Researcher: The binder covers a largely helical surface of ribosomal protein uL22c from Phaeodactylum tricornutum, a hydrophobic patch with polar and charged edges.

The target is: MSNTQSVTAVAKYIRMSPHKIRRVLDQIRGRSYQEALMILEFLPYDAGGPIWQVIHSAAANAKHNSGLDKKKLIIDKVFADEGPKLKRIRPRAQGRAYKILKPTCHITVVMKAID

The starting minibinder, 72 residues long, is: PSPEEKLEDMLELSPEQRNVLYGIIEKKAKEDKKAAKKKIDRYLKALKKREDEPVARQVMSDLKEIKKKVLQ

The predicted pose of the binder on its target:
Amino acid sequence: MSNTQSVTAVAKYIRMSPHKIRRVLDQIRGRSYQEALMILEFLPYDAGGPIWQVIHSAAANAKHNSGLDKKKLIIDKVFADEGPKLKRIRPRAQGRAYKILKPTCHITVVMKAID
Amino acid sequence: PSPEEKLEDMLELSPEQRNVLYGIIEKKAKEDKKAAKKKIDRYLKALKKREDEPVARQVMSDLKEIKKKVLQ
């Protein structure tokens, strides 16, 4: 029986909505690390950058902590949680500024090694 | 990370995985032709340096066909 190892990385306070992030996460769930990287490289979405950074960090942790080869890594679980909203103030000709809320999210990636 | 480093990941994909990637590249070209052309050209330059490898020649041919098809 092979010894299955997993590695987790989290990116917090990403200034994008969880919905936009989840659309990209759905494209890489269950794929090998190498395939996911190439998909993210060419996807036409801004969310690809933050997600790329998270999976790259997870793979680096796997190599550093356990000596795991990137060729054996699979994206096991990926999800986004809603983070705090960021308040922005917009001036208006009506004499009062108003607030808008910008979404943030937290991205979690779990990768596993297979034999 | 340079295209040469990312190229190794591309060449190690199975043909089926590369076909999925090619569909994504075509989608990107439909949405932003300039950015797609720039990335395709970067990878073609990196592949040229490894032209003696059969898999690299195949990927070069595939990317050139995509470029012709979508970028006119």

How do they meet?

Modeller: All structures and outcomes here are computed, and none is measured. The binder's Met10, Leu13, Leu21, Ile24 and Ile25 cover the target's Met38, Ile39 and Phe42, flanked by hydrogen bonds and salt bridges. Each mutant is compared with the template, the best design so far.

Researcher: Does binding go up, down or stay flat with Asp9→Ser and Met10→Tyr?

Modeller: Predicted binding goes sharply down, with no reliable pose. Asp9 hydrogen-bonds to the target's Gln34 and forms a salt bridge with its Lys70, while Met10 lies against its Met38 and Phe42. Serine lacks the charge and tyrosine is bulkier, so either could be responsible.

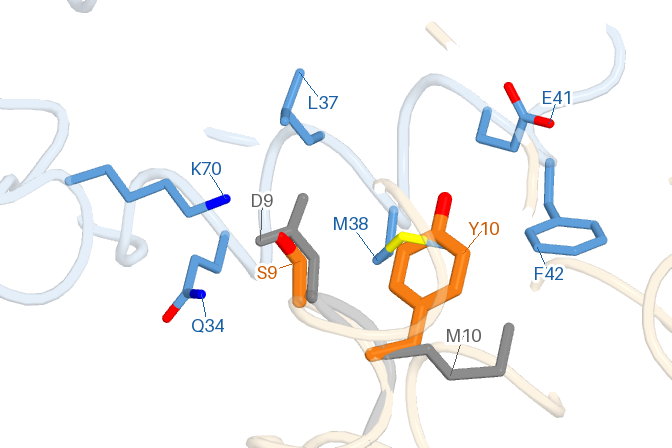
Asp9→Ser and Met10→Tyr overlaid on the template pose near the target's Gln34, Met38, Phe42 and Lys70, with old side chains gray, new ones orange and target residues blue. Only one of the repeated predictions is pictured each time, with dashes for its possible hydrogen bonds; the discussion ignores those that don't recur across predictions.

Researcher: Does the binder attach better after Asp9→Thr and Leu13→Asn?

Modeller: No, it is predicted to attach far less well, and its placement is uncertain. Position 9 again loses its charge, and a polar amide replaces the leucine resting on the target's Gln34, Glu35 and Met38. Both losses could matter.

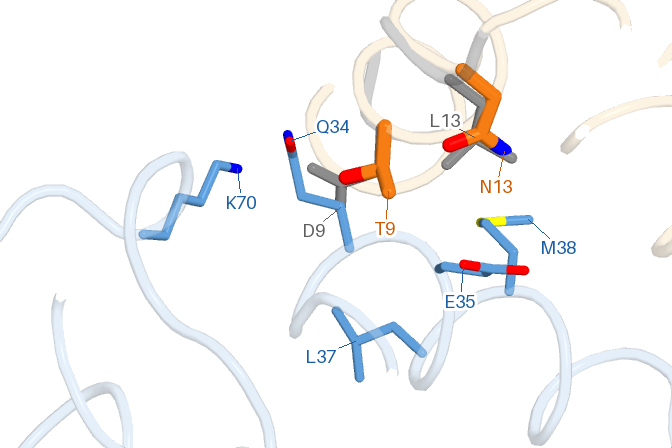
Asp9→Thr and Leu13→Asn overlaid on the template pose near the target's Gln34, Met38 and Lys70.

Researcher: What is your verdict on Ile25→Leu?

Modeller: Unfavourable, as modelled binding falls. Isoleucine sits against the target's Phe42, which leucine only grazes, although the binder's Leu21 gains contact with the target's Ile39. The two are equally large, so the branching probably matters.

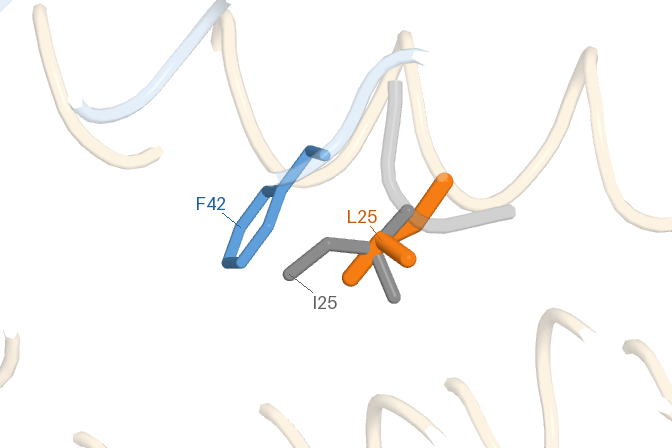
Ile25→Leu beside the target's Phe42.

Researcher: Does the mutant with Gln17→His and Ile24→Phe hold on more tightly?

Modeller: Seemingly not; its predicted grip loosens greatly, leaving no dependable pose. Gln17 touches the target's Glu35, and Ile24 its Ile39 and Phe42. Both become rigid rings, and I cannot separate their effects.

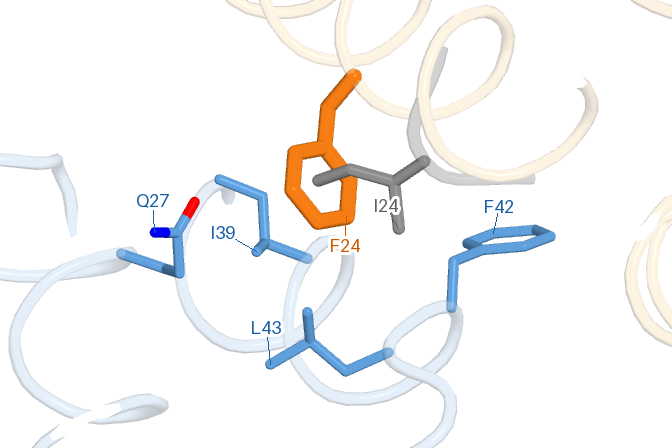
Ile24→Phe near the target's Gln27, Ile39, Phe42 and Leu43.

Researcher: Would you expect Lys6→Tyr and Asp9→Trp to help?

Modeller: No, I expect them to hinder engagement severely, and no convincing complex emerges. Lys6 pairs with the target's Glu41, and Asp9 with its Lys70. Neutral aromatic rings cannot reproduce those salt bridges.

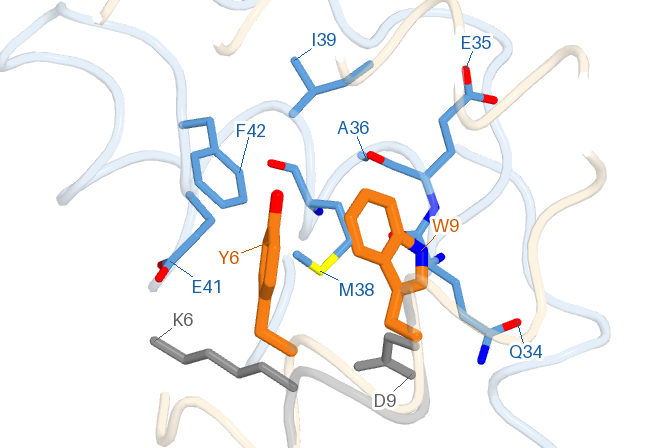
Lys6→Tyr and Asp9→Trp overlaid on the template pose near the target's Gln34, Met38 and Glu41.

Researcher: Which way does binding move with Glu12→Trp and Tyr43→Ile?

Modeller: Far down in the prediction, with the pose unresolved. Glu12 bonds to the target's Gln34 and Lys71. Tyr43 hydrogen-bonds to the target's Glu41 and meets its Phe42, and isoleucine has neither the hydroxyl nor the reach. Either mutation might explain the fall.

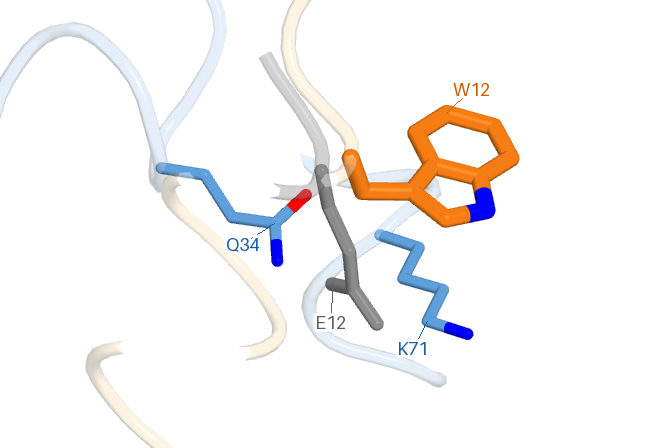
Glu12→Trp overlaid on the template pose beside the target's Gln34 and Lys71.

Researcher: Is attachment better with Glu12→Leu and Glu31→Ile?

Modeller: No, it is predicted to be about as before. Leu12 touches the target's Gln34 and Lys71 without glutamate's polar bonds, and the binder's Asp9 loses its hydrogen bond to Gln34. Ile31 settles against the target's Pro44, which glutamate only brushed. The added packing may offset the losses.

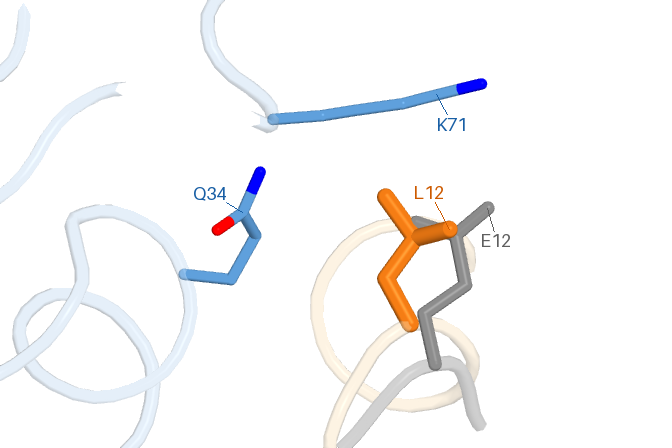
Glu12→Leu beside the target's Gln34 and Lys71.

Researcher: How do you judge Pro1→Gly with Lys28→Arg?

Modeller: Favourably: predicted binding rises, and this becomes the template. Position 1 gives up its contact with the target's Trp52. Lys28 lay against the target's Phe42, whereas arginine hydrogen-bonds to the backbone of Phe42 and Leu43 and meets Pro44. Its guanidinium group suits backbone carbonyls, a plausible explanation, though neither mutation is tested alone.

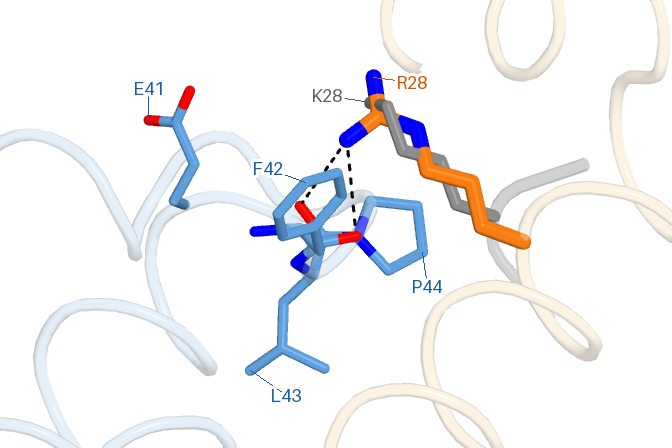
Lys28→Arg beside the target's Phe42, Leu43 and Pro44.

Researcher: Is the hold tighter with Ile24→Arg and Ile25→Thr?

Modeller: Apparently not; the modelled hold is much looser and the pose doubtful. These isoleucines cover the target's Ile39 and Phe42. A charge and a smaller polar side chain probably suit that greasy patch poorly.

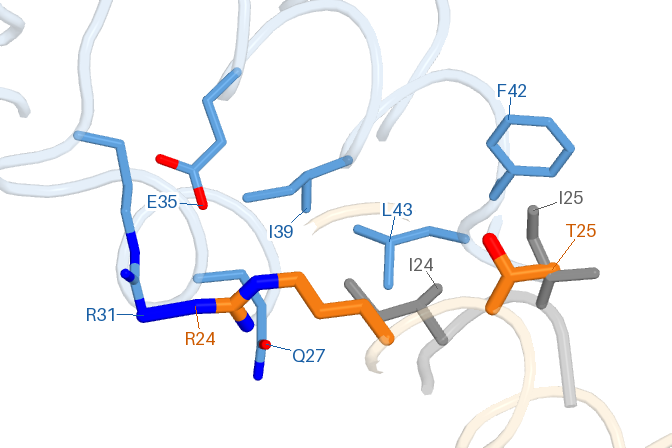
Ile24→Arg and Ile25→Thr near the target's Gln27, Ile39 and Phe42.

Researcher: Should Ile24→Tyr help engagement?

Modeller: Yes, it is predicted to help, and it joins the template. Tyrosine keeps contact with the target's Ile39, trades Phe42 for Leu43 and hydrogen-bonds to Gln27. The binder's Lys39 also gains packing against the target's Glu41. A ring with a polar tip seems to suit this edge of the patch. Phenylalanine lacks that tip, although its mutant also carried Gln17→His.

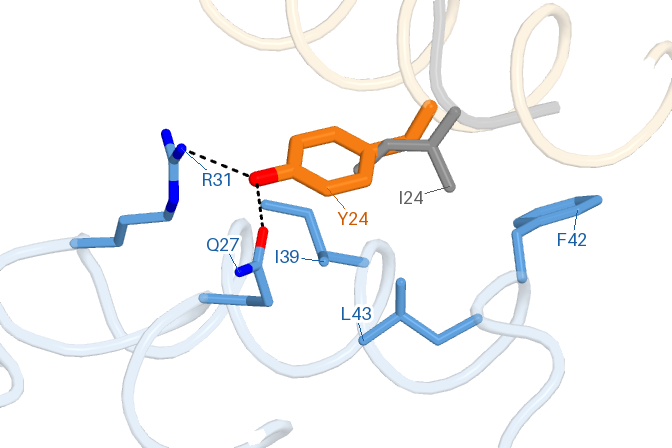
Ile24→Tyr near the target's Gln27, Ile39 and Leu43.

Researcher: Up, down or flat for Val20→Gln with Lys39→Tyr?

Modeller: Steeply down, by prediction, and no trustworthy pose remains. Val20 only skims the target's Arg31 and Glu35. Lys39 bonds to both the charged side chain and the backbone of the target's Glu41, making its loss the likelier cause, though this pair cannot establish that.

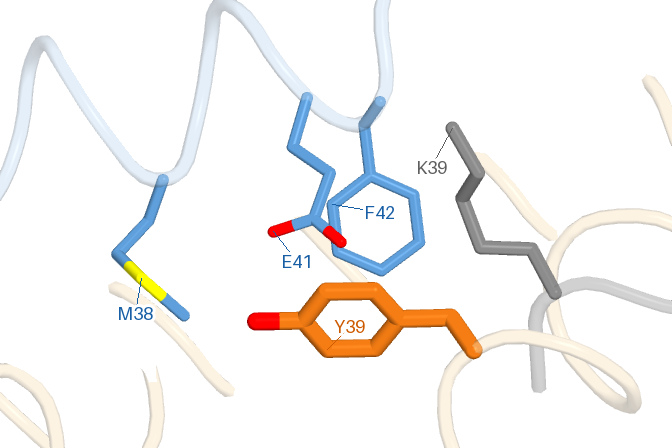
Lys39→Tyr near the target's Met38, Glu41 and Phe42.

Researcher: Do Leu13→Met and Arg28→Gln improve attachment?

Modeller: No, computed attachment is far poorer, without a settled placement. Methionine changes the shape presented to the target's Gln34, Glu35 and Met38. Glutamine is shorter than arginine and may miss the target's backbone at Phe42 and Leu43. Their separate effects are unknown.

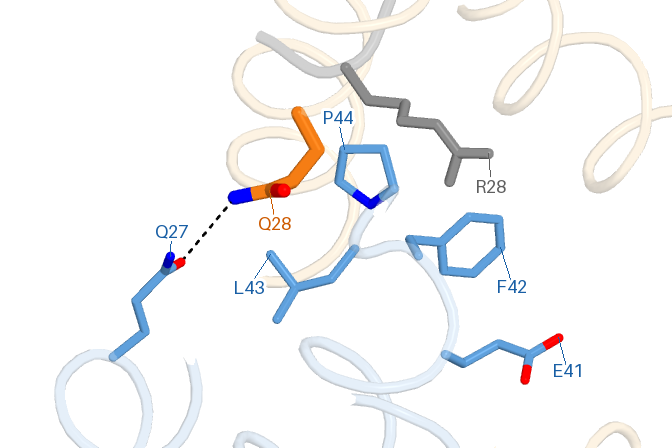
Arg28→Gln near the target's Phe42, Leu43 and Pro44.

Researcher: And your verdict on Arg28→His?

Modeller: Neutral; predicted binding is flat, so arginine stays. Histidine loses the backbone hydrogen bonds but still touches the target's Leu43 and Pro44. Both it and the binder's Glu31 now hydrogen-bond to the target's Tyr45, which may compensate.

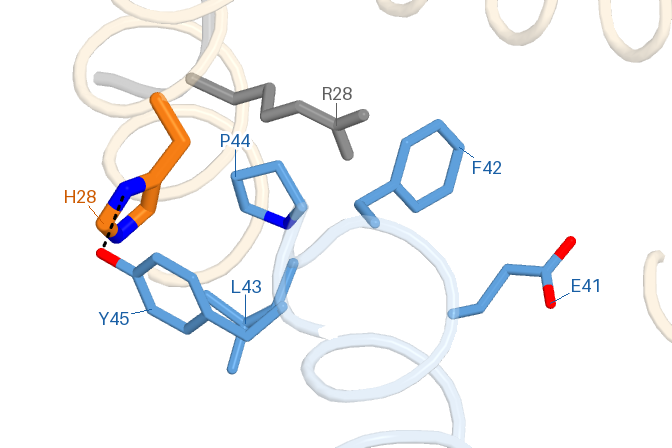
Arg28→His beside the target's Leu43, Pro44 and Tyr45.

Researcher: Does the binder grip more tightly with Glu12→Asp and Ala46→Gly?

Modeller: Seemingly yes, in the model, and both enter the template. The shorter aspartate keeps the hydrogen bond to the target's Gln34 and nestles against it instead of Lys71. Position 46 makes no lasting target contact either way. Some contacts elsewhere disappear, including Arg28's bond to the target's Leu43, so the contacts do not readily explain the gain.

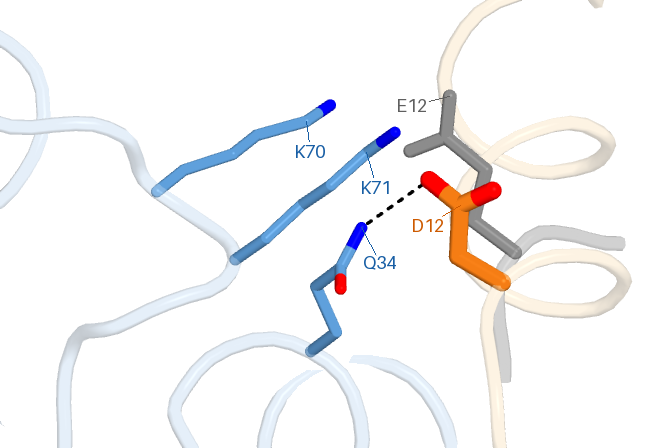
Glu12→Asp near the target's Gln34, Lys70 and Lys71.

Researcher: Would Glu8→Asp and Asp9→Glu help?

Modeller: No, they are predicted to hinder engagement badly. Position 8 loses only a faint touch on the target's Gln34. Glu9 keeps the salt bridge to the target's Lys70 but leaves Gln34 and Met38 for Leu37. The binder's Asp12, Leu13 and Arg28 also lose contacts. Charge alone appears insufficient at position 9.

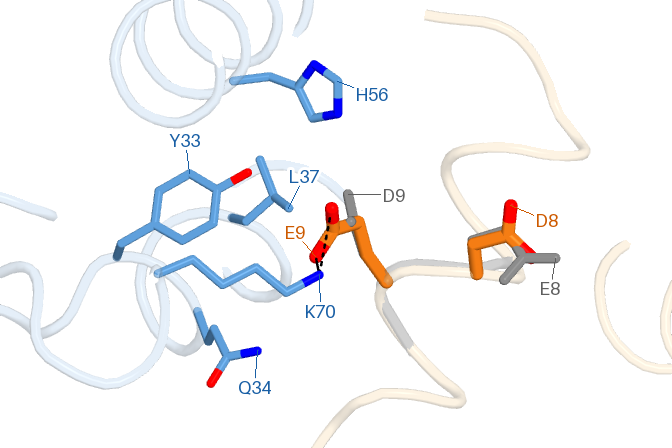
Glu8→Asp and Asp9→Glu near the target's Gln34, Leu37 and Lys70, with the template overlaid on the new pose.

Researcher: Where does binding go with Leu21→Ile?

Modeller: It stays about level in the prediction, so leucine remains. Isoleucine keeps the target's Met38 and Phe42 and adds its Ile39, while the binder's Met10 loses touch with Phe42. That looks like an even trade.

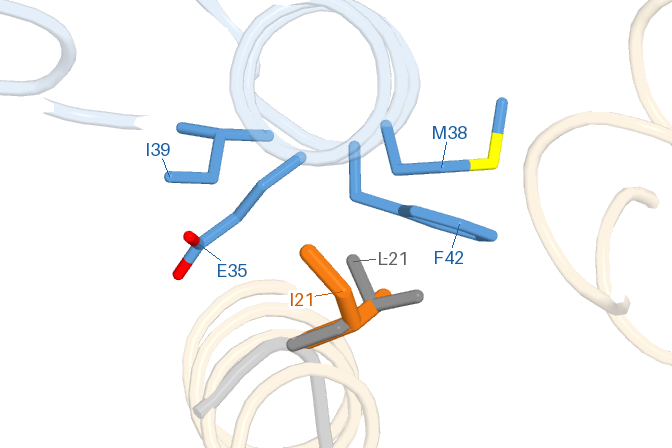
Leu21→Ile beside the target's Met38, Ile39 and Phe42.

Researcher: Does the binder attach better with Lys39→Tyr alone?

Modeller: No, modelled attachment is much weaker. Tyrosine still meets the target's Phe42, but the salt bridge and backbone hydrogen bond to its Glu41 vanish. The binder's Met10 and Leu13 also lose contact with the target's Phe42 and Met38, respectively. This mutation suffices for a large drop, suggesting that the lysine anchors its surroundings.

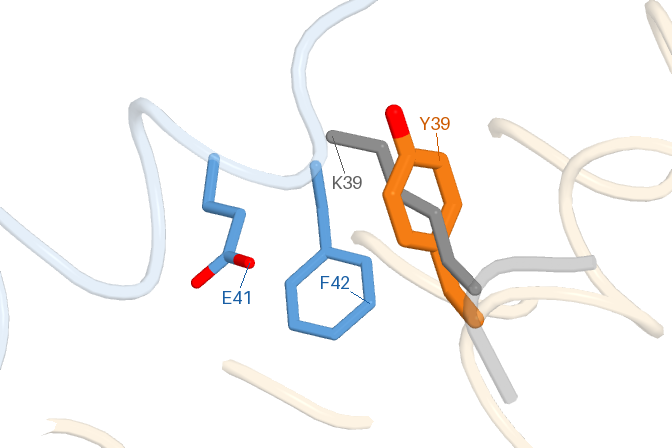
Lys39→Tyr beside the target's Glu41 and Phe42.

Researcher: How would you rate Glu8→Asp with Glu31→Ala?

Modeller: Neutral, with predicted binding little changed, and the template stands. The glutamates only brush the target's Gln34 and Pro44, and their replacements make no persistent contact. This points to Asp9→Glu as the cause of the earlier drop involving Glu8→Asp.

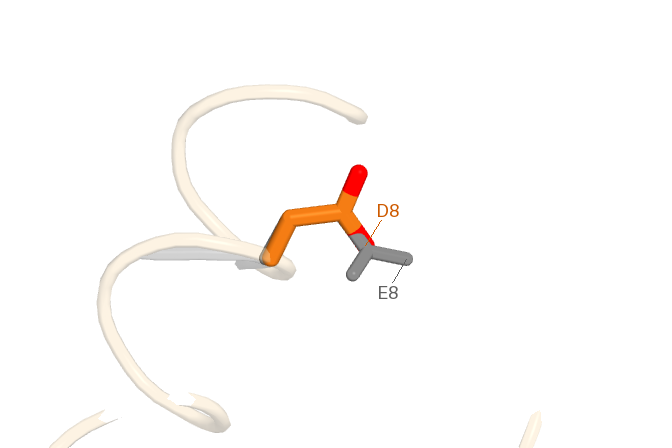
Glu8→Asp, with no target residue close enough to be drawn.

Researcher: Which design is best overall?

Modeller: The one carrying Pro1→Gly, Glu12→Asp, Ile24→Tyr, Lys28→Arg and Ala46→Gly. It is predicted to bind far better than the start, with a confidently modelled interface.

Its sequence is: GSPEEKLEDMLDLSPEQRNVLYGYIEKRAKEDKKAAKKKIDRYLKGLKKREDEPVARQVMSDLKEIKKKVLQ

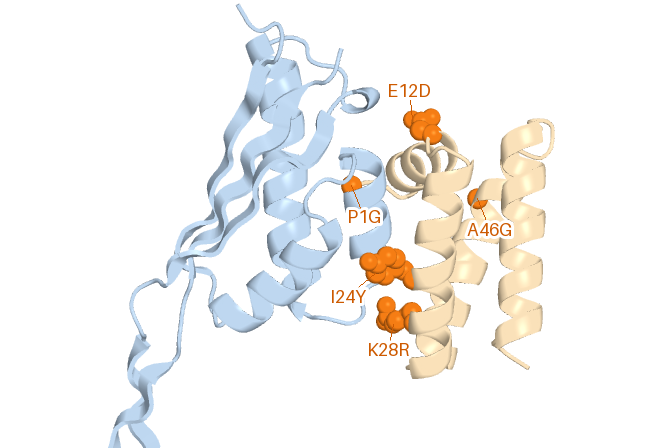
The whole final complex, with the target pale blue, the binder pale orange and side chains that differ from the start as orange spheres.

Researcher: What does this target want from a binder?

Modeller: The predictions favour hydrophobic cover over its Met38, Ile39 and Phe42, from the binder's Met10, Leu13, leucine or isoleucine at 21, and isoleucine rather than leucine at 25. At the edge, they favour Tyr24 reaching the target's Gln27, and arginine or histidine at 28 bonding near its Pro44.

They also favour the binder's Asp9 and Asp12 facing the target's Gln34, with Asp9 reaching Lys70, and the binder's Lys6, Lys39 and Tyr43 around the target's Glu41. Positions 8 and 31 look tolerant. The predictions argue against swapping Lys39 for tyrosine, lengthening Asp9, or making the hydrophobic centre polar, though the last two cautions rest on paired mutations.